Side-Chain Changes in a Minibinder Facing a KilA-N Domain-Containing Protein

The binder covers a mixed patch of its target, the KilA-N domain-containing protein from Sedimenticola selenatireducens. Part of the patch is a loop carrying a methionine and an arginine, part is the start of a neighboring helix, and part is a glycine-rich turn with the strands beside it. The binder is a 79-residue helical minibinder. Every structure and every statement about binding here comes from computation; nothing was measured at the bench.

Target sequence: MAGVEITTDADGRFNLNALHKASGEGMGKRPQYWLNRQQTEELIAEIKSRDSGLYPISIQQGRSGGTFAVEQLAVAYANWISPRFYLQVIDVFLAYRKGELQPITKVSAQVPT

Starting binder sequence: MSKSILEKASKMMIKLLEEDVAAGNLSEKDFNYLKELAEGAVEAGSKRLMKEAMDEMFDNYIHGLNDLAIELVDLFENN

Predicted complex (target, then binder):
Amino acid sequence: MAGVEITTDADGRFNLNALHKASGEGMGKRPQYWLNRQQTEELIAEIKSRDSGLYPISIQQGRSGGTFAVEQLAVAYANWISPRFYLQVIDVFLAYRKGELQPITKVSAQVPT
Amino acid sequence: MSKSILEKASKMMIKLLEEDVAAGNLSEKDFNYLKELAEGAVEAGSKRLMKEAMDEMFDNYIHGLNDLAIELVDLFENN
């Protein structure tokens, strides 16, 4: 049974409202509360300063809507929600990266199955 | 949750929706849909339906945060 389901938009940005729903946290942990923080605004500005063609946040209205964010922001949002939720999200990301790396290292070492 | 608190929450939600329509950030069609969800919750006397209406609004239609939105959330969660 999957513990966390993270949806993306066409550009691979993660749906923060889906992350909030997966967290089980209350209304005060919605993306709107996080985005209203000065620290979040500064993080977004820093990401943009490093890549001026990047749109790190996309807000879509309607039934398919939500607040969509690049991976760096999705991880930061998960951390703001709670330390436990952050570790759950990171465990998923690390398991994916470990899987991509383990086929490369399989030639010289035993890998877990 | 008392009916008077549900009515207050509904009025606050409708006011948020009116502000976004006036600003050009919400269509009249979507306004009417969300308004009917809030009013239906009051008619039913149902906290669950009011939460569903608020969730629909905040997840999919209203993405900013102002003092009225904060007051609405506080009202709902403290009752």

In the starting model, the binder's helix 3 and helix 4 rest on the target's Met27, through Met54, Val73 and Phe76, while Glu77 hydrogen-bonds to that methionine's backbone. Asp55 and Asp59 form salt bridges with the target's Arg30. Farther along, binder residues Asn60 to Leu65 follow the target's turn at Gln61 and Gly62, the strands beside it, and Gln32 and Tyr33. Each mutant below is compared with the parent, the best design so far.

1. The first mutant is Leu26Gln + Phe58Leu. Leu26, in a binder loop, only grazes the target's Gln61. Phe58, in helix 3, lies against Arg30, and its backbone hydrogen-bonds to Gln32. It would seem that Leu26Gln + Phe58Leu leaves predicted affinity for the target much lower, so the parent stands. Neither new side chain is placed reliably. Leucine has no aromatic ring to lay against Arg30, which may contribute, but the two mutations are not separated.

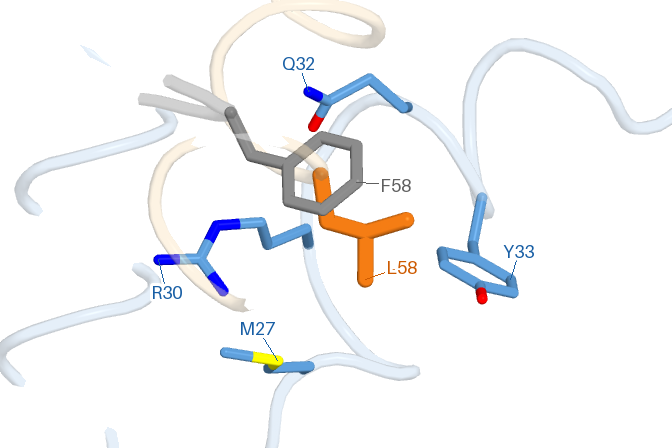
Phe58Leu laid onto the earlier design's pose, with the old side chain gray, the new one orange, and the target's Met27, Arg30, Gln32 and Tyr33 blue. Here and below, any dashes link polar atoms that lie close in one sampled model; the discussion ignores those that don't recur across predictions.

2. The next mutant is Asn25His + Val73Ile. Asn25, in a loop, hydrogen-bonds through its backbone to the target's Gln61; Val73, in helix 4, touches Met27. In the event of Asn25His + Val73Ile, affinity for the target will probably increase, and this mutant becomes the parent. His25 keeps the backbone bond. Ile73 touches Tyr33 as well as Met27, and Glu77 now lies against Met27 too, although His63 loses its bond to the backbone of Gln60. The likely reason is isoleucine's slightly larger nonpolar surface.

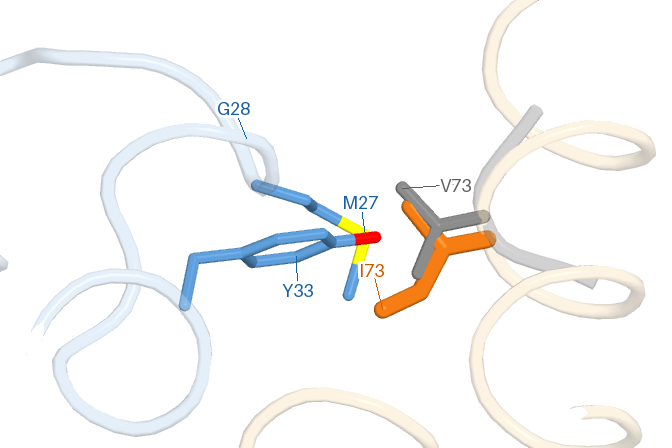
Val73Ile beside the target's Met27, Gly28 and Tyr33.

3. This mutant carries Leu49Ala + Asn60Leu, both in helix 3. Leu49 has no lasting contact with the target. Asn60 sits against Gly62 and shares a backbone-to-backbone hydrogen bond with it. Benchmarked against the parent, the Leu49Ala + Asn60Leu variant is predicted to rank far lower for binding and is dropped. Leu60 merely brushes Gly62 and Arg63, and the backbone bond is gone. A nonpolar side chain may suit this polar turn poorly, though Leu49Ala could share the blame.

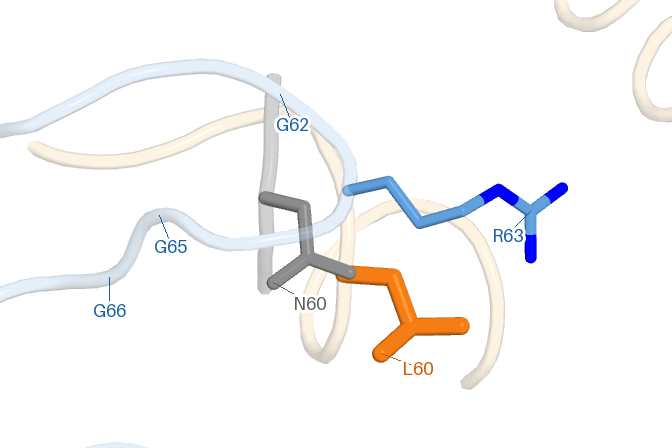
Asn60Leu beside the target's Gly62, Arg63, Gly65 and Gly66.

4. Here the mutations are Leu26Phe + Tyr61Phe. Leu26 still only skims Gln61. Tyr61, at the end of helix 3, rests on Gln61 and Gly62 and hydrogen-bonds to Gln61 through its backbone. Adding Leu26Phe + Tyr61Phe to the binder should make binding much weaker, by this prediction, and the parent is kept. Phe26 touches Gln61 as lightly as before. Phe61 moves onto Gly62 and Arg63, and the bond to Gln61 disappears. That bond came from the backbone, so the missing hydroxyl does not directly explain its loss.

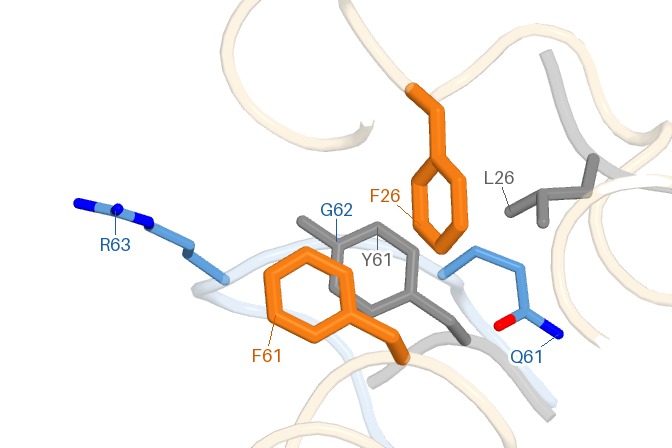
Tyr61Phe and Leu26Phe beside the target's Gln61, Gly62 and Arg63.

5. The pair is Met54Leu + Glu77Trp. Both old residues lie against the target's Met27, Met54 from helix 3 and Glu77 from helix 4, and the Glu77 side chain also hydrogen-bonds to Met27's backbone. On the computed interface, Met54Leu + Glu77Trp in the binder weakens binding to the target severely, and the parent remains. The model gives no dependable position for either replacement. Tryptophan is bulkier than glutamate and carries no charge, which may make it a poor substitute.

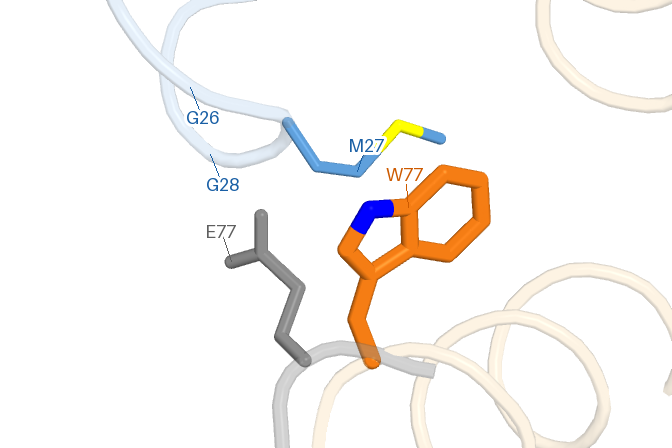
Glu77Trp beside the target's Gly26, Met27 and Gly28.

6. Ile70Leu + Glu77Gln changes helix 4 twice. Ile70 makes only slight contact with the target's Tyr33, while Glu77 holds Met27 as described above. Our model estimated that Ile70Leu + Glu77Gln greatly diminished binding, so the parent is unchanged. Neither new residue settles into a trusted pose. Glutamine matches glutamate in size and can still hydrogen-bond, so the missing negative charge is one possible cause; the contacts alone do not settle it.

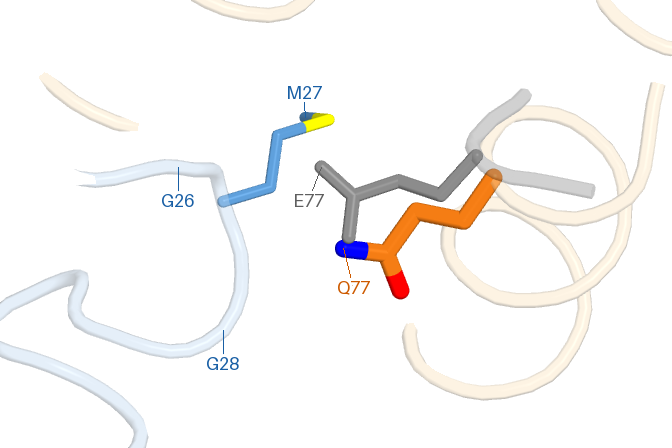
Glu77Gln beside the target's Gly26, Met27 and Gly28.

7. Asp55Thr + Asp59Asn alters both helix 3 acids. Each forms a salt bridge with the target's Arg30, and in this parent Asp59 also touches Asn17. It would seem that Asp55Thr + Asp59Asn leaves affinity for the target far lower, as predicted, and the mutant is not carried forward. The docked arrangement becomes unreliable. Threonine and asparagine are both neutral, so neither can replace a salt bridge to arginine, which is the probable reason.

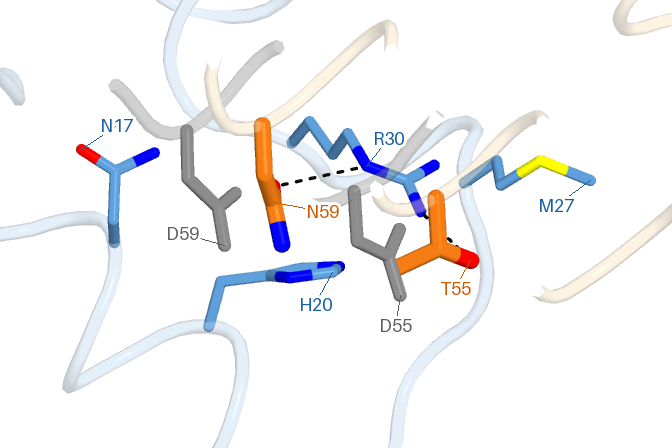
Asp59Asn and Asp55Thr beside the target's Asn17, His20, Met27 and Arg30.

8. Phe58His + Tyr61Arg replaces two aromatic residues of helix 3. Phe58 lies on Met27 and Arg30, with its backbone bonded to Gln32; Tyr61 covers Gln61 and Gly62, with its backbone bonded to Gln61. In the event of Phe58His + Tyr61Arg, predicted affinity for the target will probably decrease by a large margin, and the parent stays. The model cannot place either new side chain with certainty. Arginine adds positive charge near the target's own Arg63, which may be unfavorable.

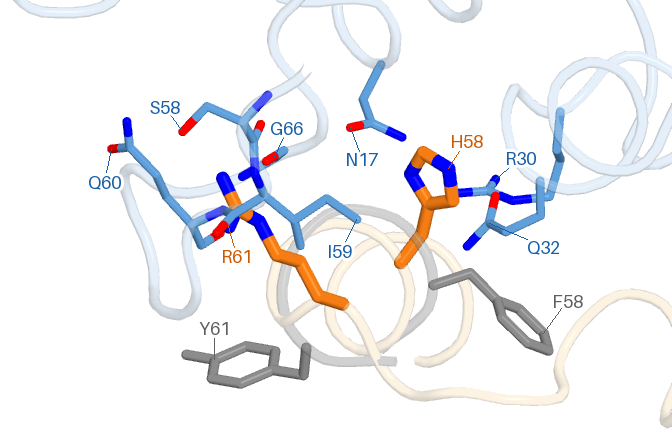
Phe58His and Tyr61Arg laid onto the earlier design's pose, beside the target's Asn17, Arg30, Gln32, Ser58, Ile59, Gln60 and Gly66.

9. Asp59Pro + Ile73Met touches helix 3 and helix 4. Asp59 pairs with Arg30 and contacts Asn17; Ile73 lies on Met27 and Tyr33. Benchmarked against the parent, the Asp59Pro + Ile73Met variant is predicted to rank far lower for binding, and it is set aside. No trustworthy contacts remain for either position. Proline has no charge to offer Arg30 and tends to disrupt a helix, so it is a plausible culprit, though Ile73Met is not cleared.

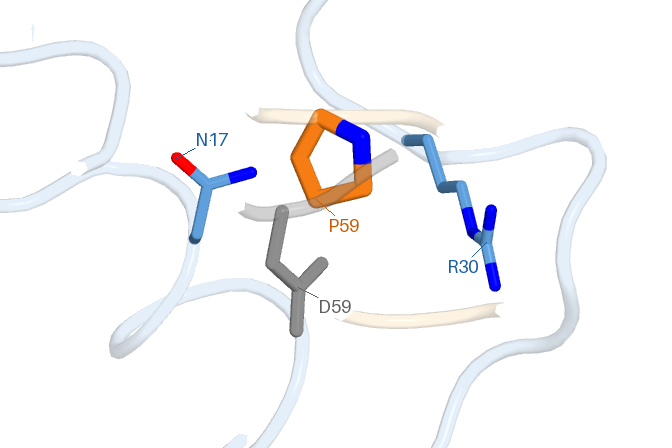
Asp59Pro beside the target's Asn17 and Arg30.

10. Ile73Tyr + Glu77Thr alters two neighbors on helix 4. Ile73 touches Met27 and Tyr33, and Glu77 both touches Met27 and bonds to its backbone. Adding Ile73Tyr + Glu77Thr to the binder should make binding much weaker, according to the model, and the parent is retained. Both replacements are left without a clear position. Tyrosine is larger and more polar than isoleucine, while threonine is shorter than glutamate and neutral; either change could upset the fit around Met27.

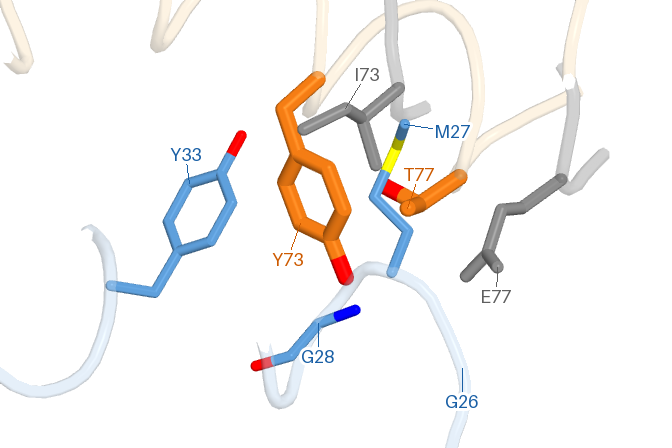
Ile73Tyr and Glu77Thr beside the target's Gly26, Met27, Gly28 and Tyr33.

11. Ala9Leu + Lys51His comes next. Ala9 in helix 1 and Lys51 in helix 3 both lack lasting contact with the target. In the computed complex, Ala9Leu + Lys51His in the binder strengthens binding to the target, and this mutant becomes the new parent. Leu9 still makes no contact, but His51 now lies against Met27. The aromatic ring of histidine probably suits methionine better than lysine's charged chain does, while any help from Leu9 would have to be indirect.

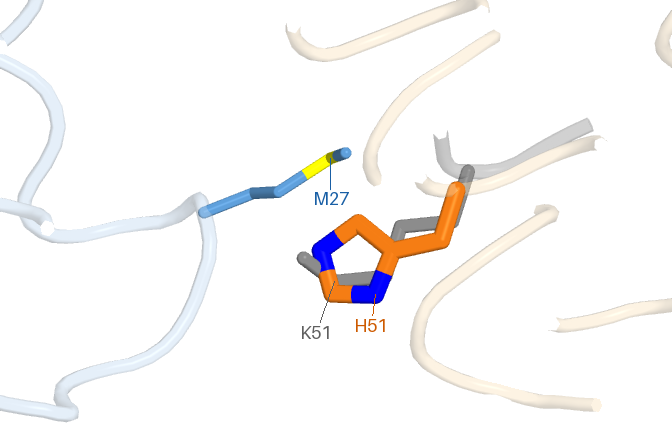
Lys51His beside the target's Met27.

12. The mutant is Phe58Trp + Ile73Thr. Phe58 rests on Arg30 with its backbone bonded to Gln32, and Ile73 covers Met27 and Tyr33. Our model estimated that Phe58Trp + Ile73Thr sharply diminished binding, leaving the parent in place. Both new side chains lack a confident placement. Tryptophan keeps an aromatic surface but is larger, so aromaticity alone may not satisfy position 58; threonine also offers less nonpolar surface than isoleucine.

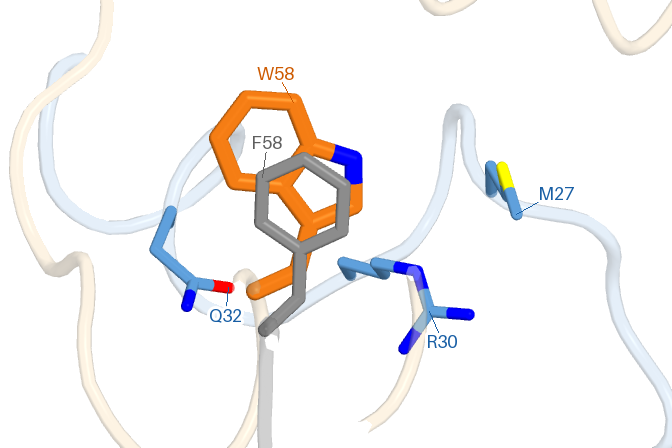
Phe58Trp beside the target's Met27, Arg30 and Gln32.

13. Asp59Asn + Glu77Asp pairs two modest changes. Asp59 forms its salt bridge with Arg30 and touches Asn17; Glu77 now only lies against Met27. It would seem that Asp59Asn + Glu77Asp leaves affinity for the target far lower in the prediction, and the parent holds. Neither position keeps a reliable contact. Asparagine is close to aspartate in size but neutral, which points to charge at position 59. Aspartate keeps the charge of Glu77 but is shorter.

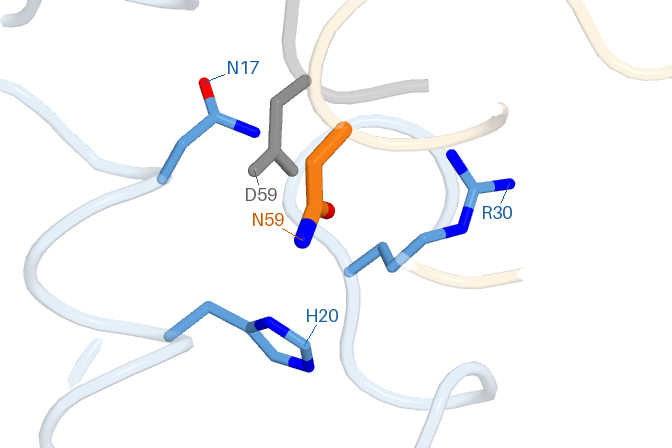
Asp59Asn beside the target's Asn17, His20 and Arg30.

14. Phe58Val + Asp59Asn changes adjacent residues of helix 3. Phe58 contacts Arg30 and bonds through its backbone to Gln32; Asp59 contacts Asn17 and pairs with Arg30. In the event of Phe58Val + Asp59Asn, affinity for the target will probably decrease greatly, and the mutant is discarded. The model loses a firm placement for both residues. The likely reason is that Arg30 is offered neither an aromatic ring at 58 nor a negative charge at 59.

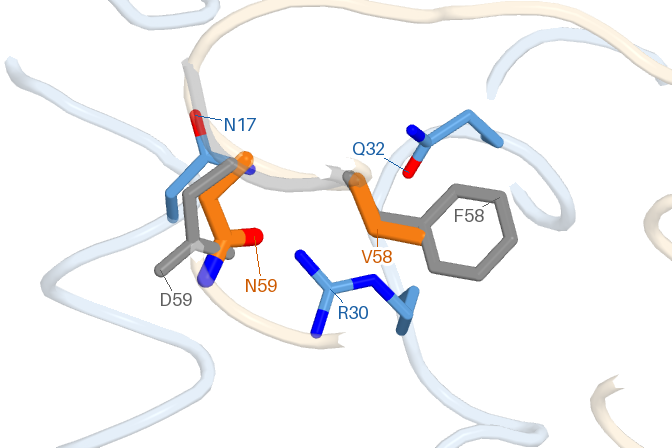
Asp59Asn and Phe58Val laid onto the earlier design's pose, beside the target's Asn17, Arg30 and Gln32.

15. Ile5Thr + Asn60Arg joins a helix 1 change to one in helix 3. Ile5 has no lasting target contact, and Asn60 shares a backbone-to-backbone hydrogen bond with Gly62. Benchmarked against the parent, the Ile5Thr + Asn60Arg variant is predicted to rank higher for binding, and it becomes the parent. Thr5 stays clear of the target. Arg60 keeps the backbone bond, while its side chain hydrogen-bonds to the backbone of Arg63 and lies along Arg63 and Gly65. Arginine's longer, polar side chain probably helps it reach them.

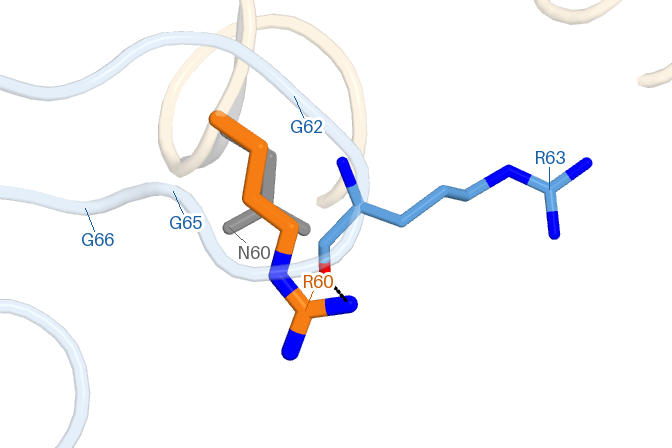
Asn60Arg beside the target's Gly62, Arg63, Gly65 and Gly66.

16. Tyr61Val + Leu65Asn affects the end of helix 3 and the loop after it. Tyr61 lies on Gln61 and Gly62, bonds to Gln61 through its backbone, and in this parent also bonds through its side chain to the backbone of Arg63. Leu65 covers Gln32 and Tyr33. Adding Tyr61Val + Leu65Asn to the binder should make predicted binding much weaker, so the parent remains. Neither replacement has a well-defined pose. Valine's side chain cannot hydrogen-bond and has no ring, a probable handicap here.

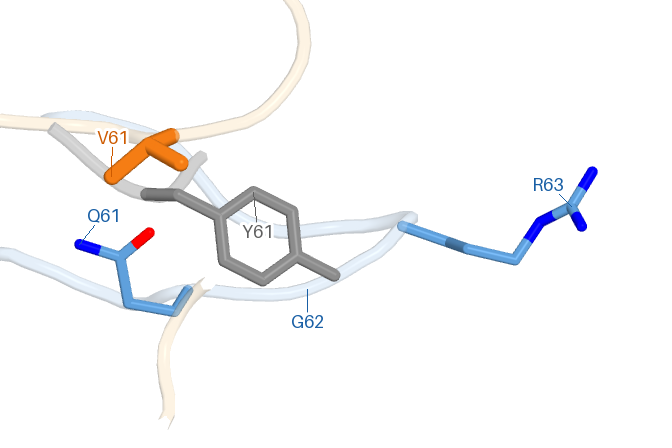
Tyr61Val beside the target's Gln61, Gly62 and Arg63.

17. The mutations are Asp59Ser + Ile62Asp. Asp59 pairs with Arg30 and touches Asn17, while Ile62, in a loop, hydrogen-bonds to Gln32 through its backbone. In the modelled interface, Asp59Ser + Ile62Asp in the binder weakens binding to the target by a wide margin, and the parent is kept. Contacts at both positions become uncertain. Serine is neutral and cannot form the salt bridge with Arg30, and the acid gained at 62 evidently does not make up for it.

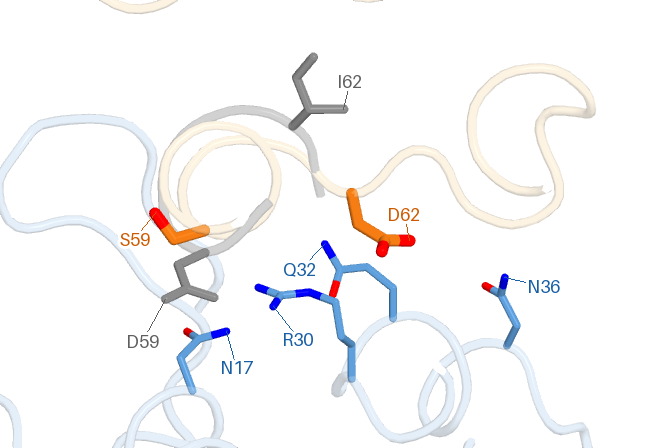
Ile62Asp and Asp59Ser laid onto the earlier design's pose, beside the target's Asn17, Arg30, Gln32 and Asn36.

18. Leu26Phe + Ile73Tyr brings together two replacements seen earlier with other partners. Leu26 grazes Gln61, and Ile73 rests on Met27 and Tyr33. Our model estimated that Leu26Phe + Ile73Tyr strongly diminished binding, and the parent does not change. Neither aromatic residue is positioned with confidence. Tyrosine's greater bulk and polarity may again fit badly beside Met27, but Phe26 could be equally responsible.

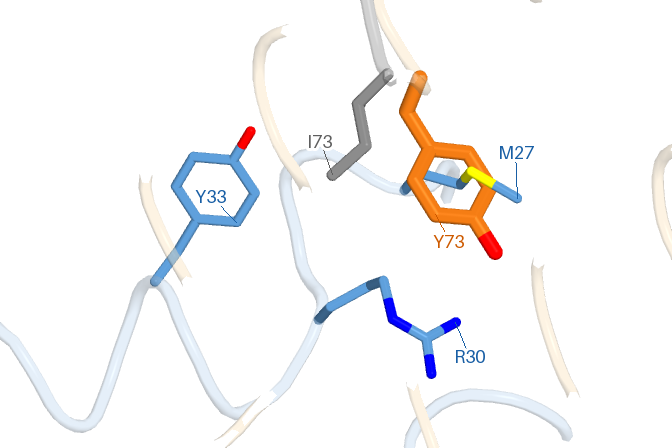
Ile73Tyr laid onto the earlier design's pose, beside the target's Met27, Arg30 and Tyr33.

19. Leu26His + Gly64Asn alters two loop residues with slight contacts, Leu26 to Gln61 and Gly64 to Gln32. It would seem that Leu26His + Gly64Asn leaves predicted affinity for the target far lower, and the mutant is not adopted. Both slight contacts vanish and the whole binder shifts on the target. Losing such small contacts does not by itself explain so large a drop.

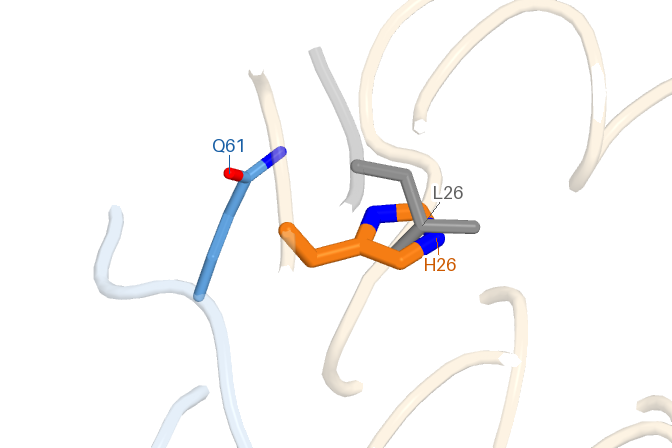
Leu26His beside the target's Gln61.

The best design is therefore the Ile5Thr + Asn60Arg mutant, which also carries Asn25His, Val73Ile, Ala9Leu and Lys51His. It is predicted to bind far better than the starting binder.

Final binder sequence: MSKSTLEKLSKMMIKLLEEDVAAGHLSEKDFNYLKELAEGAVEAGSKRLMHEAMDEMFDRYIHGLNDLAIELIDLFENN

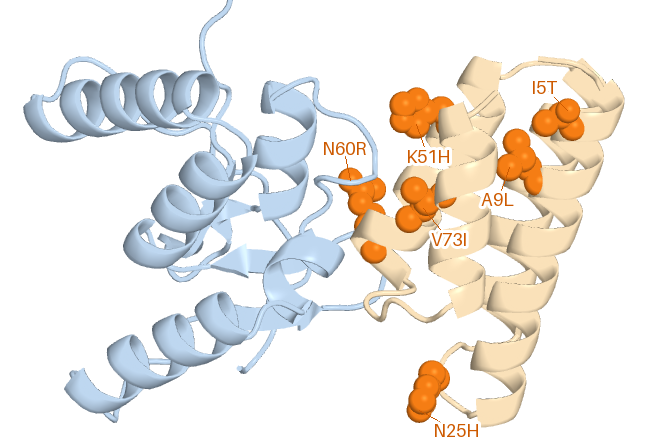
The whole final complex, with the target pale blue, the binder pale orange, and the side chains that differ from the start shown as orange spheres.

What this target wants from a binder, as far as the predictions go, is a close match to three areas. Around the target's Met27 they favor Met54, Phe76 and isoleucine at 73, with histidine at 51 and glutamate at 77. Methionine, tyrosine and threonine at 73 all appear in losing mutants, as do tryptophan, glutamine, threonine and aspartate at 77.

Around Arg30 the predictions favor negative charge at 55 and 59 and phenylalanine at 58. Every mutant that neutralizes Asp59 falls far behind, and so does every one that replaces Phe58, whether with a smaller, larger or more polar residue.

Along the turn they favor tyrosine at 61 and a long, polar arginine at 60, where leucine fares badly. Leu65 covers Gln32 and Tyr33, and the loop at 62 to 64 is best left alone. Leu26 also merits caution, since each mutant that changes it loses heavily despite its slight contact.

These lessons keep one doubt throughout: every mutant carries two mutations, so no single change is proven responsible for a gain or a loss.